Biochemist: A phenylalanine on a helix near the target's N-terminus marks this site. What are we working with, given these sequences?

Target: MTKYEDIFDIAADNHGLITSVQAREAGITNNELVQYAKRGRVTKVGHGLYQLTQWIPEQNDAYAWAVMSVGPSAVLYGESVIAMLGLAPTNPTRTFVATPRRCRRALPESLKVEWVNGIEPGAIYDGIPCQSAYDAILACKGKMLPERLLTAAETARKQGFISKQEFRSLKKELEGADASKTAE

Starting binder: SNIIEAFFQEAMSTGDYAAVQKKAKDYLIQQAKELGLTSEEEQGELRLLLYIVERLMKRTREIAEEHPDNSEESYQIKRSFFVENLARLVARL

Predicted starting complex, target first:
Amino acid sequence: MTKYEDIFDIAADNHGLITSVQAREAGITNNELVQYAKRGRVTKVGHGLYQLTQWIPEQNDAYAWAVMSVGPSAVLYGESVIAMLGLAPTNPTRTFVATPRRCRRALPESLKVEWVNGIEPGAIYDGIPCQSAYDAILACKGKMLPERLLTAAETARKQGFISKQEFRSLKKELEGADASKTAE
Amino acid sequence: SNIIEAFFQEAMSTGDYAAVQKKAKDYLIQQAKELGLTSEEEQGELRLLLYIVERLMKRTREIAEEHPDNSEESYQIKRSFFVENLARLVARL
């Protein structure tokens, strides 16, 4: 069994991604990881972040990359959860990620990162830690059109991400001050 | 290239992705033998390419389910994905 096989086992369950920390924890030095990169076995895709070079693209790879670029406690957040789950049409210019730990490291400009004390994943979708659909929709209140959020809530209910009771609660929250005046 | 196309055609016509997976894996094993890839590191890489074939078949099935019609566009989406990625794996040897 080679150390490259150990890298592969870790990365294969994780959108082809492995961090330098994960590699070290598995007994693979940074020098060895760099050497695998030079030999074309992995590709550096961020600070201390590598992807298997032969990885077969999957739909949510970019979301996995975004969360892992921020850190091990990071979660996909808000509008990006709505987009990942396909709950409503949305076109965010940046990927939204929340994390409980501050980081001095410069992060890619494609990421919109919020430091949220105590945030934890409410769900895991396709191996990606994220807010629950309920919390993600609520986090977008006042930031996305109420009609779009109601569509997202209905889709989430139909697809089983939220219960009927949660849908009623979420609809009430979304129809609060801003949505209640349009009686249609 | 011709054999890769034949694997794609079999997967689409039969829907037996497991059978095509086995054939694609056997093809890589045979190619590695013909290239004399016998070292522990080379055998390790071969095992990983074989696992990647499993993921390729899973993704191909998913894409086929997402594009169930017989339009030329749907056919080319499915074909391009399978053929191009399997060719990359073979070339890695």
């Amino acid at each position: 069994m080679t150390k490259y096989e150990d890298i592969f086992d870790i990365a294969a369950d994780n959108h082809g991604l492995i961090t330098s920390v994960q590699a070290r924890e598995a007994g693979i030095t940074n020098n060895e990881l760099v050497q695998y990169a030079k030999r074309g076995r992995v590709t550096k895709v961020g600070h201390g972040l590598y992807q298997l070079t032969q990885w077969i693209p999957e739909q949510n790879d970019a979301y996995a990359w975004a969360v892992m670029s921020v850190g091990p406690s990071a979660v996909l957040y808000g509008e990006s959860v709505i987009a990942m789950l396909g709950l409503a049409p949305t076109n965010p210019t940046r990927t939204f990620v929340a994390t409980p730990r501050r980081c001095r490291r410069a992060l890619p400009e494609s990421l919109k990162v919020e430091w949220v004390n105590g945030i934890e994943p409410g769900a895991i979708y396709d191996g990606i830690p994220c807010q629950s659909a309920y919390d993600a929709i609520l986090a977008c209140k006042g930031k996305m059109l109420p009609e779009r959020l109601l569509t997202a809530a209905e889709t989430a209910r139909k697809q089983g991400f939220i219960s009927k009771q949660e849908f009623r609660s979420l609809k009430k929250e979304l129809e609060g001050a801003d949505a209640s005046k349009t009686a249609e | 290239s011709n054999i890769i196309e034949a694997f794609f055609q079999e997967a689409m016509s039969t829907g037996d992705y497991a059978a095509v997976q086995k054939k694609a894996k056997d093809y890589l094993i045979q190619q590695a033998k013909e290239l004399g890839l016998t070292s522990e590191e080379e055998q390790g890489e071969l095992r990983l390419l074989l696992y990647i074939v499993e993921r390729l078949m899973k993704r191909t099935r998913e894409i086929a389910e997402e594009h169930p019609d017989n339009s030329e566009e749907s056919y080319q989406i499915k074909r391009s994905f399978f053929v191009e990625n399997l060719a990359r794996l073979v070339a890695r040897l």

Structural biologist: The target is an AbiEi antitoxin from Coriobacteriia, a transcriptional regulator of a type IV toxin-antitoxin system. That phenylalanine, F8, lies near a loop carrying Q54, W55 and I56, and the 93-residue minibinder meets this surface with helices 3 and 4. All structures and binding effects we discuss are computed, not measured.

Biochemist: With the starting binder as the baseline, what does L56I do?

Structural biologist: It comes out behind in the prediction. Binder L56, on helix 3, rests against target I56. Branching closer to the backbone may spoil that fit, but the variant has no reliable pose to check.

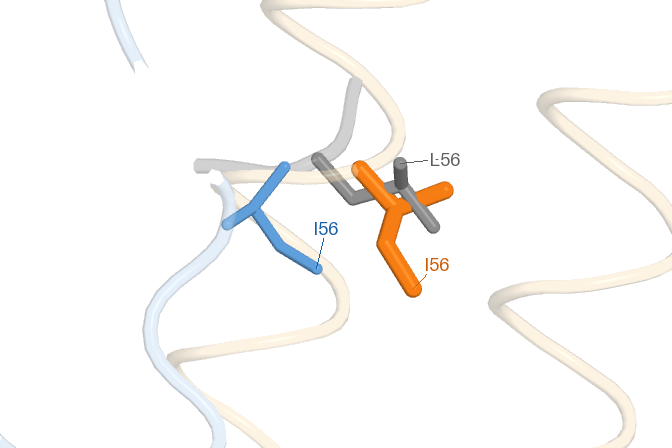
L56I beside target I56, with the old side chain gray, the new one orange and the target blue. Here and below, any dashes link polar atoms that lie close in one sampled model; the text goes by what most predictions agree on, which may be fewer bonds.

Biochemist: How about E40M/L48K, both on helix 3?

Structural biologist: The modelled interaction gets weaker. Binder E40 has no consistent partner, whereas L48 lies against target Y4, E5 and F8. Neither replacement can be placed with confidence. A charge against those rings is a plausible cause, though the edits aren't separated.

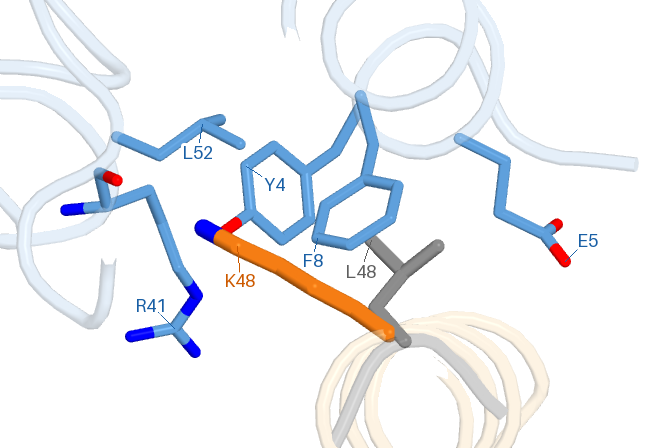
L48K laid onto the baseline's pose, with target Y4, E5, F8, R41 and L52.

Biochemist: What happens with L89Y?

Structural biologist: It is computed to be strongly unfavorable. Binder L89, on helix 4, touches target Q54. Tyrosine's position is uncertain, but its larger, rigid ring may not fit against that loop.

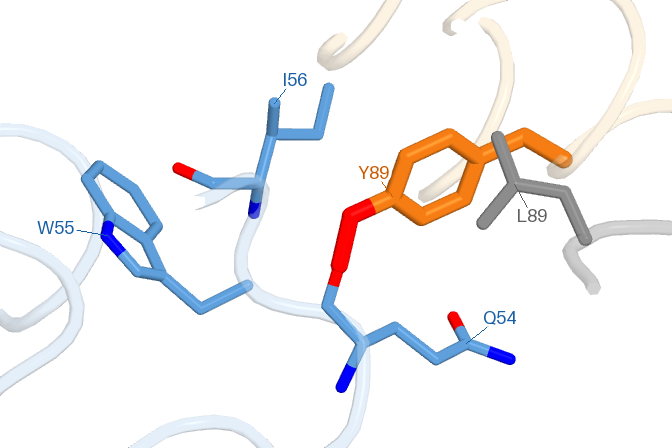
L89Y with target Q54, W55 and I56.

Biochemist: And R59K?

Structural biologist: That is expected to hurt. From helix 3, binder R59 lies along target I56 and E58 and hydrogen-bonds to the backbone of P57. The lysine variant yields no dependable pose. Since the charge is retained, arginine's reach and flat, hydrogen-bonding tip probably matter.

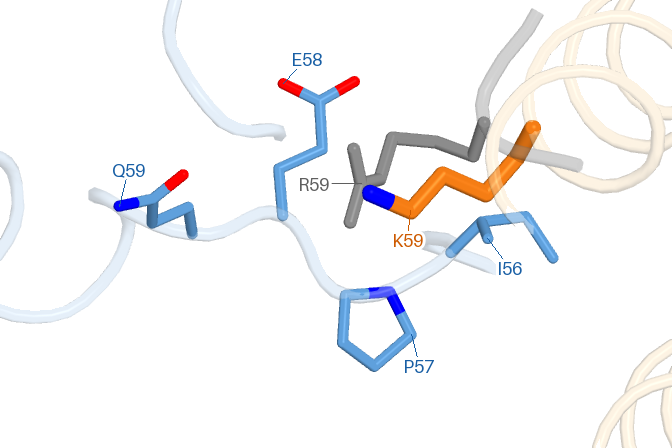
R59K with target I56, P57, E58 and Q59.

Biochemist: Where does Y51D land?

Structural biologist: Behind the baseline in the prediction. Binder Y51, on helix 3, leans on target F8. The aspartate can't be located reliably, but it likely covers less of the ring and brings negative charge toward an acidic target helix.

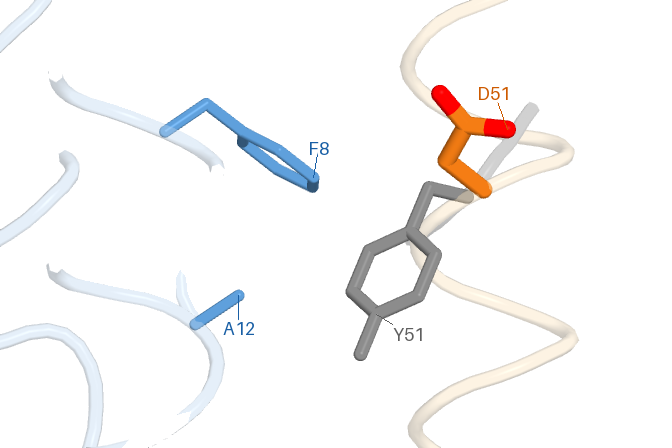
Y51D with target F8 and A12.

Biochemist: What about the pair R47K/R59K?

Structural biologist: It is computed to be unfavorable. Binder R47, also on helix 3, forms a salt bridge with target E5, while R59 holds the loop. Where the lysines sit is unclear. R59K is already expected to hurt alone, so this says little about R47K.

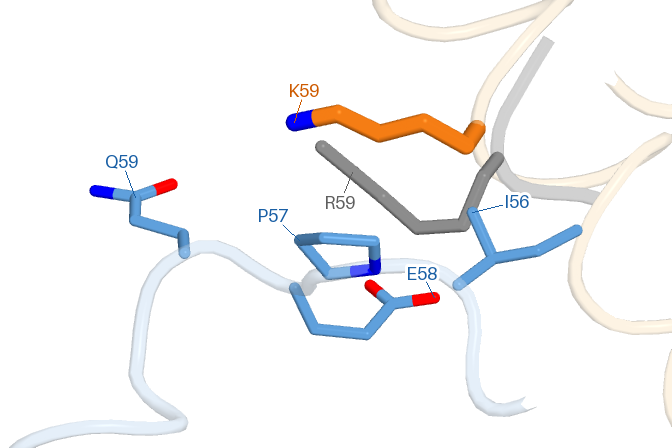
R59K from the paired variant, with target I56, P57, E58 and Q59.

Biochemist: What does I52E do?

Structural biologist: The modelled interaction gets much weaker, so the starting binder remains the baseline. Its I52, on helix 3, sits among target F8, Q54 and I56. There is no trustworthy pose for the variant, but burying a carboxylate in such greasy surroundings would presumably be costly.

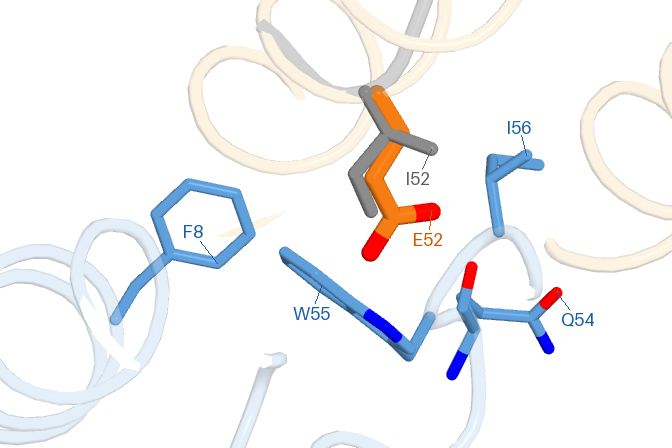
I52E laid onto the baseline's pose, with target F8, Q54, W55 and I56.

Biochemist: And I52L?

Structural biologist: It comes out far ahead in the prediction and becomes the baseline. Leucine touches the same target residues, F8, Q54 and I56. Nearby, binder L89 shifts from target Q54 to I56, and binder R88 loses its hydrogen bond to Q54. Those changes don't explain so large a gain. Leucine may fit the space better, and it generally suits a helix better than isoleucine.

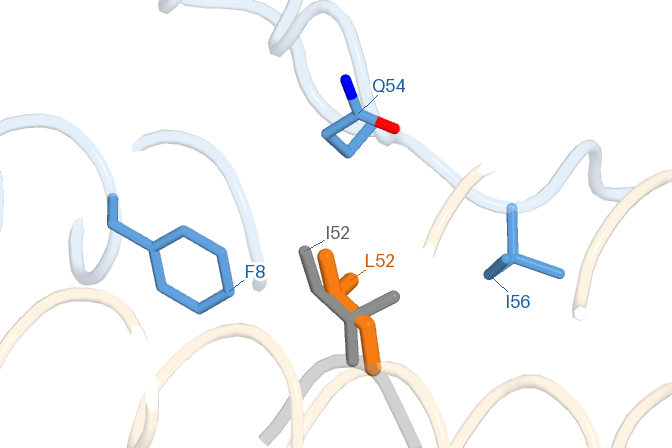
I52L with target F8, Q54 and I56.

Biochemist: How does L48V fare on that baseline?

Structural biologist: It is expected to help, and it is carried forward. Valine keeps leucine's contacts with target Y4, E5 and F8, and binder E45 now also rests on Y4. A smaller nonpolar side chain may let helix 3 settle closer, which would also fit the setback in the variant with a long, charged lysine here.

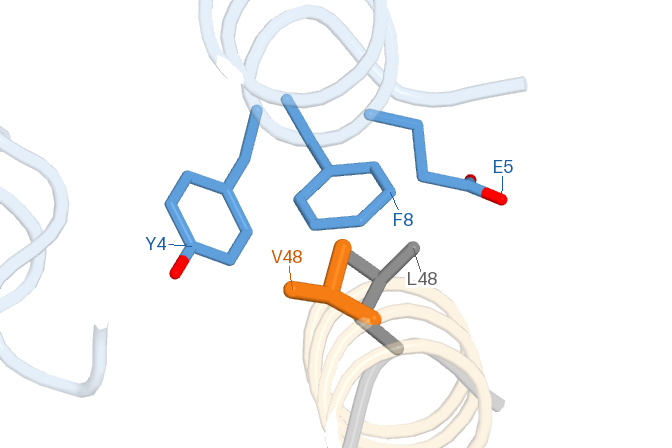
L48V with target Y4, E5 and F8.

Biochemist: What comes of Y51R/R92A?

Structural biologist: The modelled interaction gets stronger, and both edits join the baseline. Binder R51 lies against target F8 as tyrosine does, but adds a salt bridge to D9, which an aspartate here would likely repel. On helix 4, the old R92 hydrogen-bonds to the backbone of target R39 and G40, yet sits close to the positive R41. Alanine removes that charge, keeps the contact with Q54 and makes a backbone hydrogen bond to R41.

Elsewhere, binder E41 gains contact with target Y36, binder L49 meets target Q54, and binder E45 forms a salt bridge with target R39. Better charge matching could be at work in either edit, so neither gets sole credit.

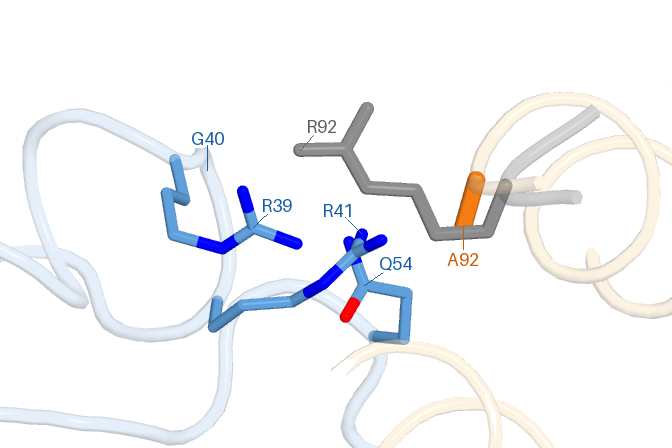
R92A with target R39, G40, R41 and Q54.

Biochemist: What is the effect of E40L?

Structural biologist: It comes out about level in the prediction and isn't kept. Either side chain only grazes target T2, so this position probably lies too far out to contribute much. Binder R55 loses a hydrogen bond to the backbone of target A12, at no evident cost.

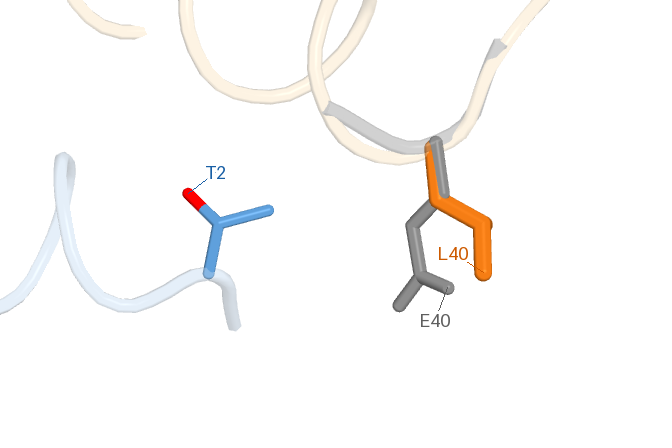
E40L with target T2.

Biochemist: And R55M?

Structural biologist: The modelled interaction hardly changes, and the baseline stands. On helix 3, R55 bonds to the backbone of target A12, rests on W55 and pairs with E58. Methionine touches target F8 and W55 instead, while binder R59 loses its bond to target P57. Added nonpolar packing may offset the lost polar contacts.

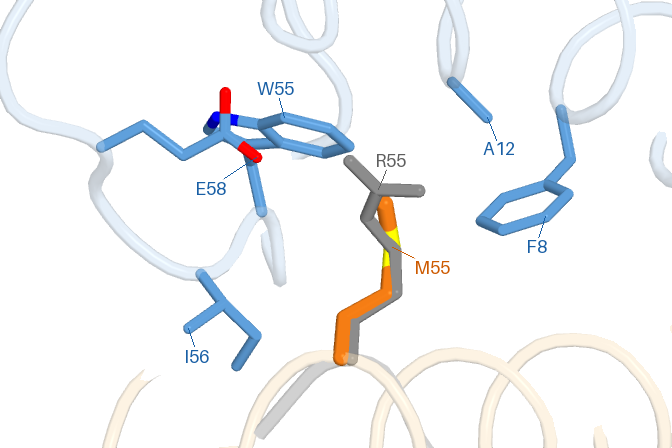
R55M with target F8, A12, W55, I56 and E58.

Biochemist: How does R51K compare?

Structural biologist: It is computed to be roughly neutral, so arginine stays. Lysine preserves both the contact with target F8 and the salt bridge to D9. A long carbon chain ending in a positive charge seems sufficient here, unlike at binder position 59.

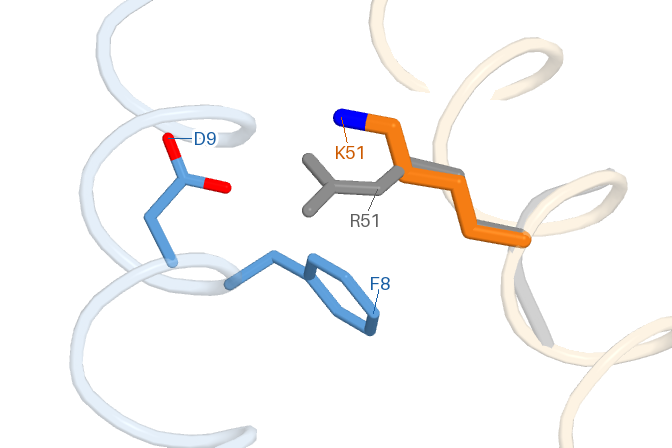
R51K with target F8 and D9.

Biochemist: What about Q9N/R88K?

Structural biologist: The pair is expected neither to help nor to hurt, and isn't adopted. Binder position 9, on helix 1, has no lasting target contact either way. On helix 4, R88 lies against target Q54 and hydrogen-bonds to the backbone of T53 and W55. Lysine keeps all but the T53 bond, and binder R55 picks up contact with target I56.

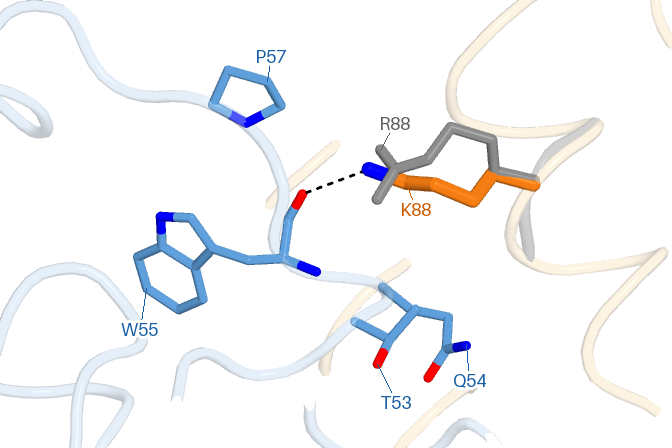
R88K with target T53, Q54, W55 and P57.

Biochemist: Where does E41Q come out?

Structural biologist: About even in the prediction, leaving the baseline as it is. Binder E41, on helix 3, touches and hydrogen-bonds to target Y36, whereas glutamine rests against target R39. This edge apparently accepts either arrangement.

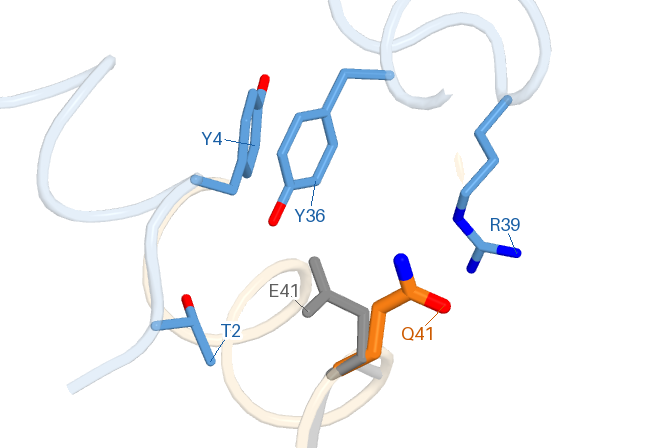
E41Q with target T2, Y4, Y36 and R39.

Biochemist: And R88V?

Structural biologist: It is computed to make little difference, so R88 remains. Valine still touches target Q54 but gives up the hydrogen bonds to the T53 and W55 backbone. That suggests those bonds add little overall, perhaps because water can replace them.

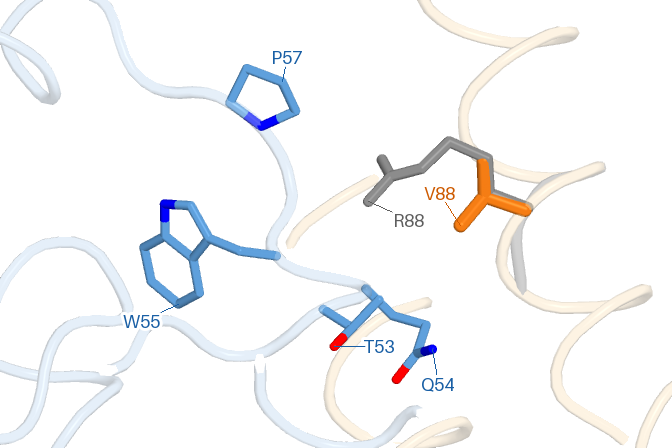
R88V with target T53, Q54, W55 and P57.

Biochemist: Which variant ranks best overall?

Structural biologist: The one carrying L48V/Y51R/I52L/R92A, which comes out far ahead of the start in the prediction and has a confidently modelled interface.

Its sequence is: SNIIEAFFQEAMSTGDYAAVQKKAKDYLIQQAKELGLTSEEEQGELRVLLRLVERLMKRTREIAEEHPDNSEESYQIKRSFFVENLARLVAAL

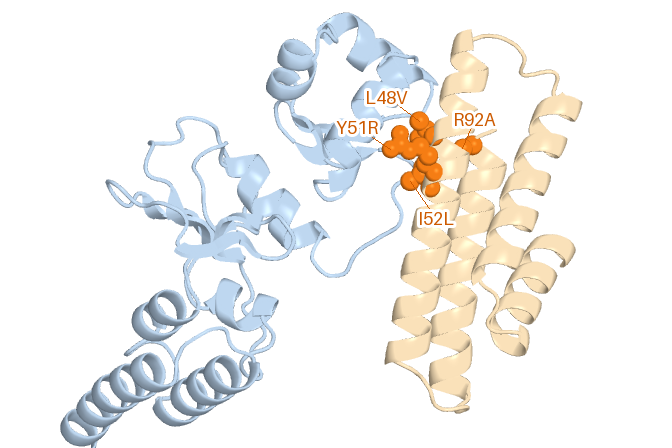
The final complex, with the target pale blue, the binder pale orange and side chains that differ from the start as orange spheres.

Biochemist: So what does this target want from a binder?

Structural biologist: The predictions favor a well-fitted nonpolar center on helix 3: above all leucine at 52, between target F8 and the Q54 loop, with valine at 48 and leucine at 56, supported by L89 on helix 4. Around it, they favor arginine at binder 59 to reach the loop backbone, and a long positive side chain at 51, facing target F8 and D9, together with alanine at 92 beside target R41. Binder E45 and R47 supply further salt bridges, though neither is varied alone. Positions 40, 41, 55 and 88 tolerate the edits made to the best variant.

The predictions argue most strongly against glutamate at binder 52 and tyrosine at 89. They also disfavor aspartate at 51, isoleucine at 56, lysine at 59 and probably lysine at 48. Even leucine and isoleucine are not interchangeable in this modelled interface.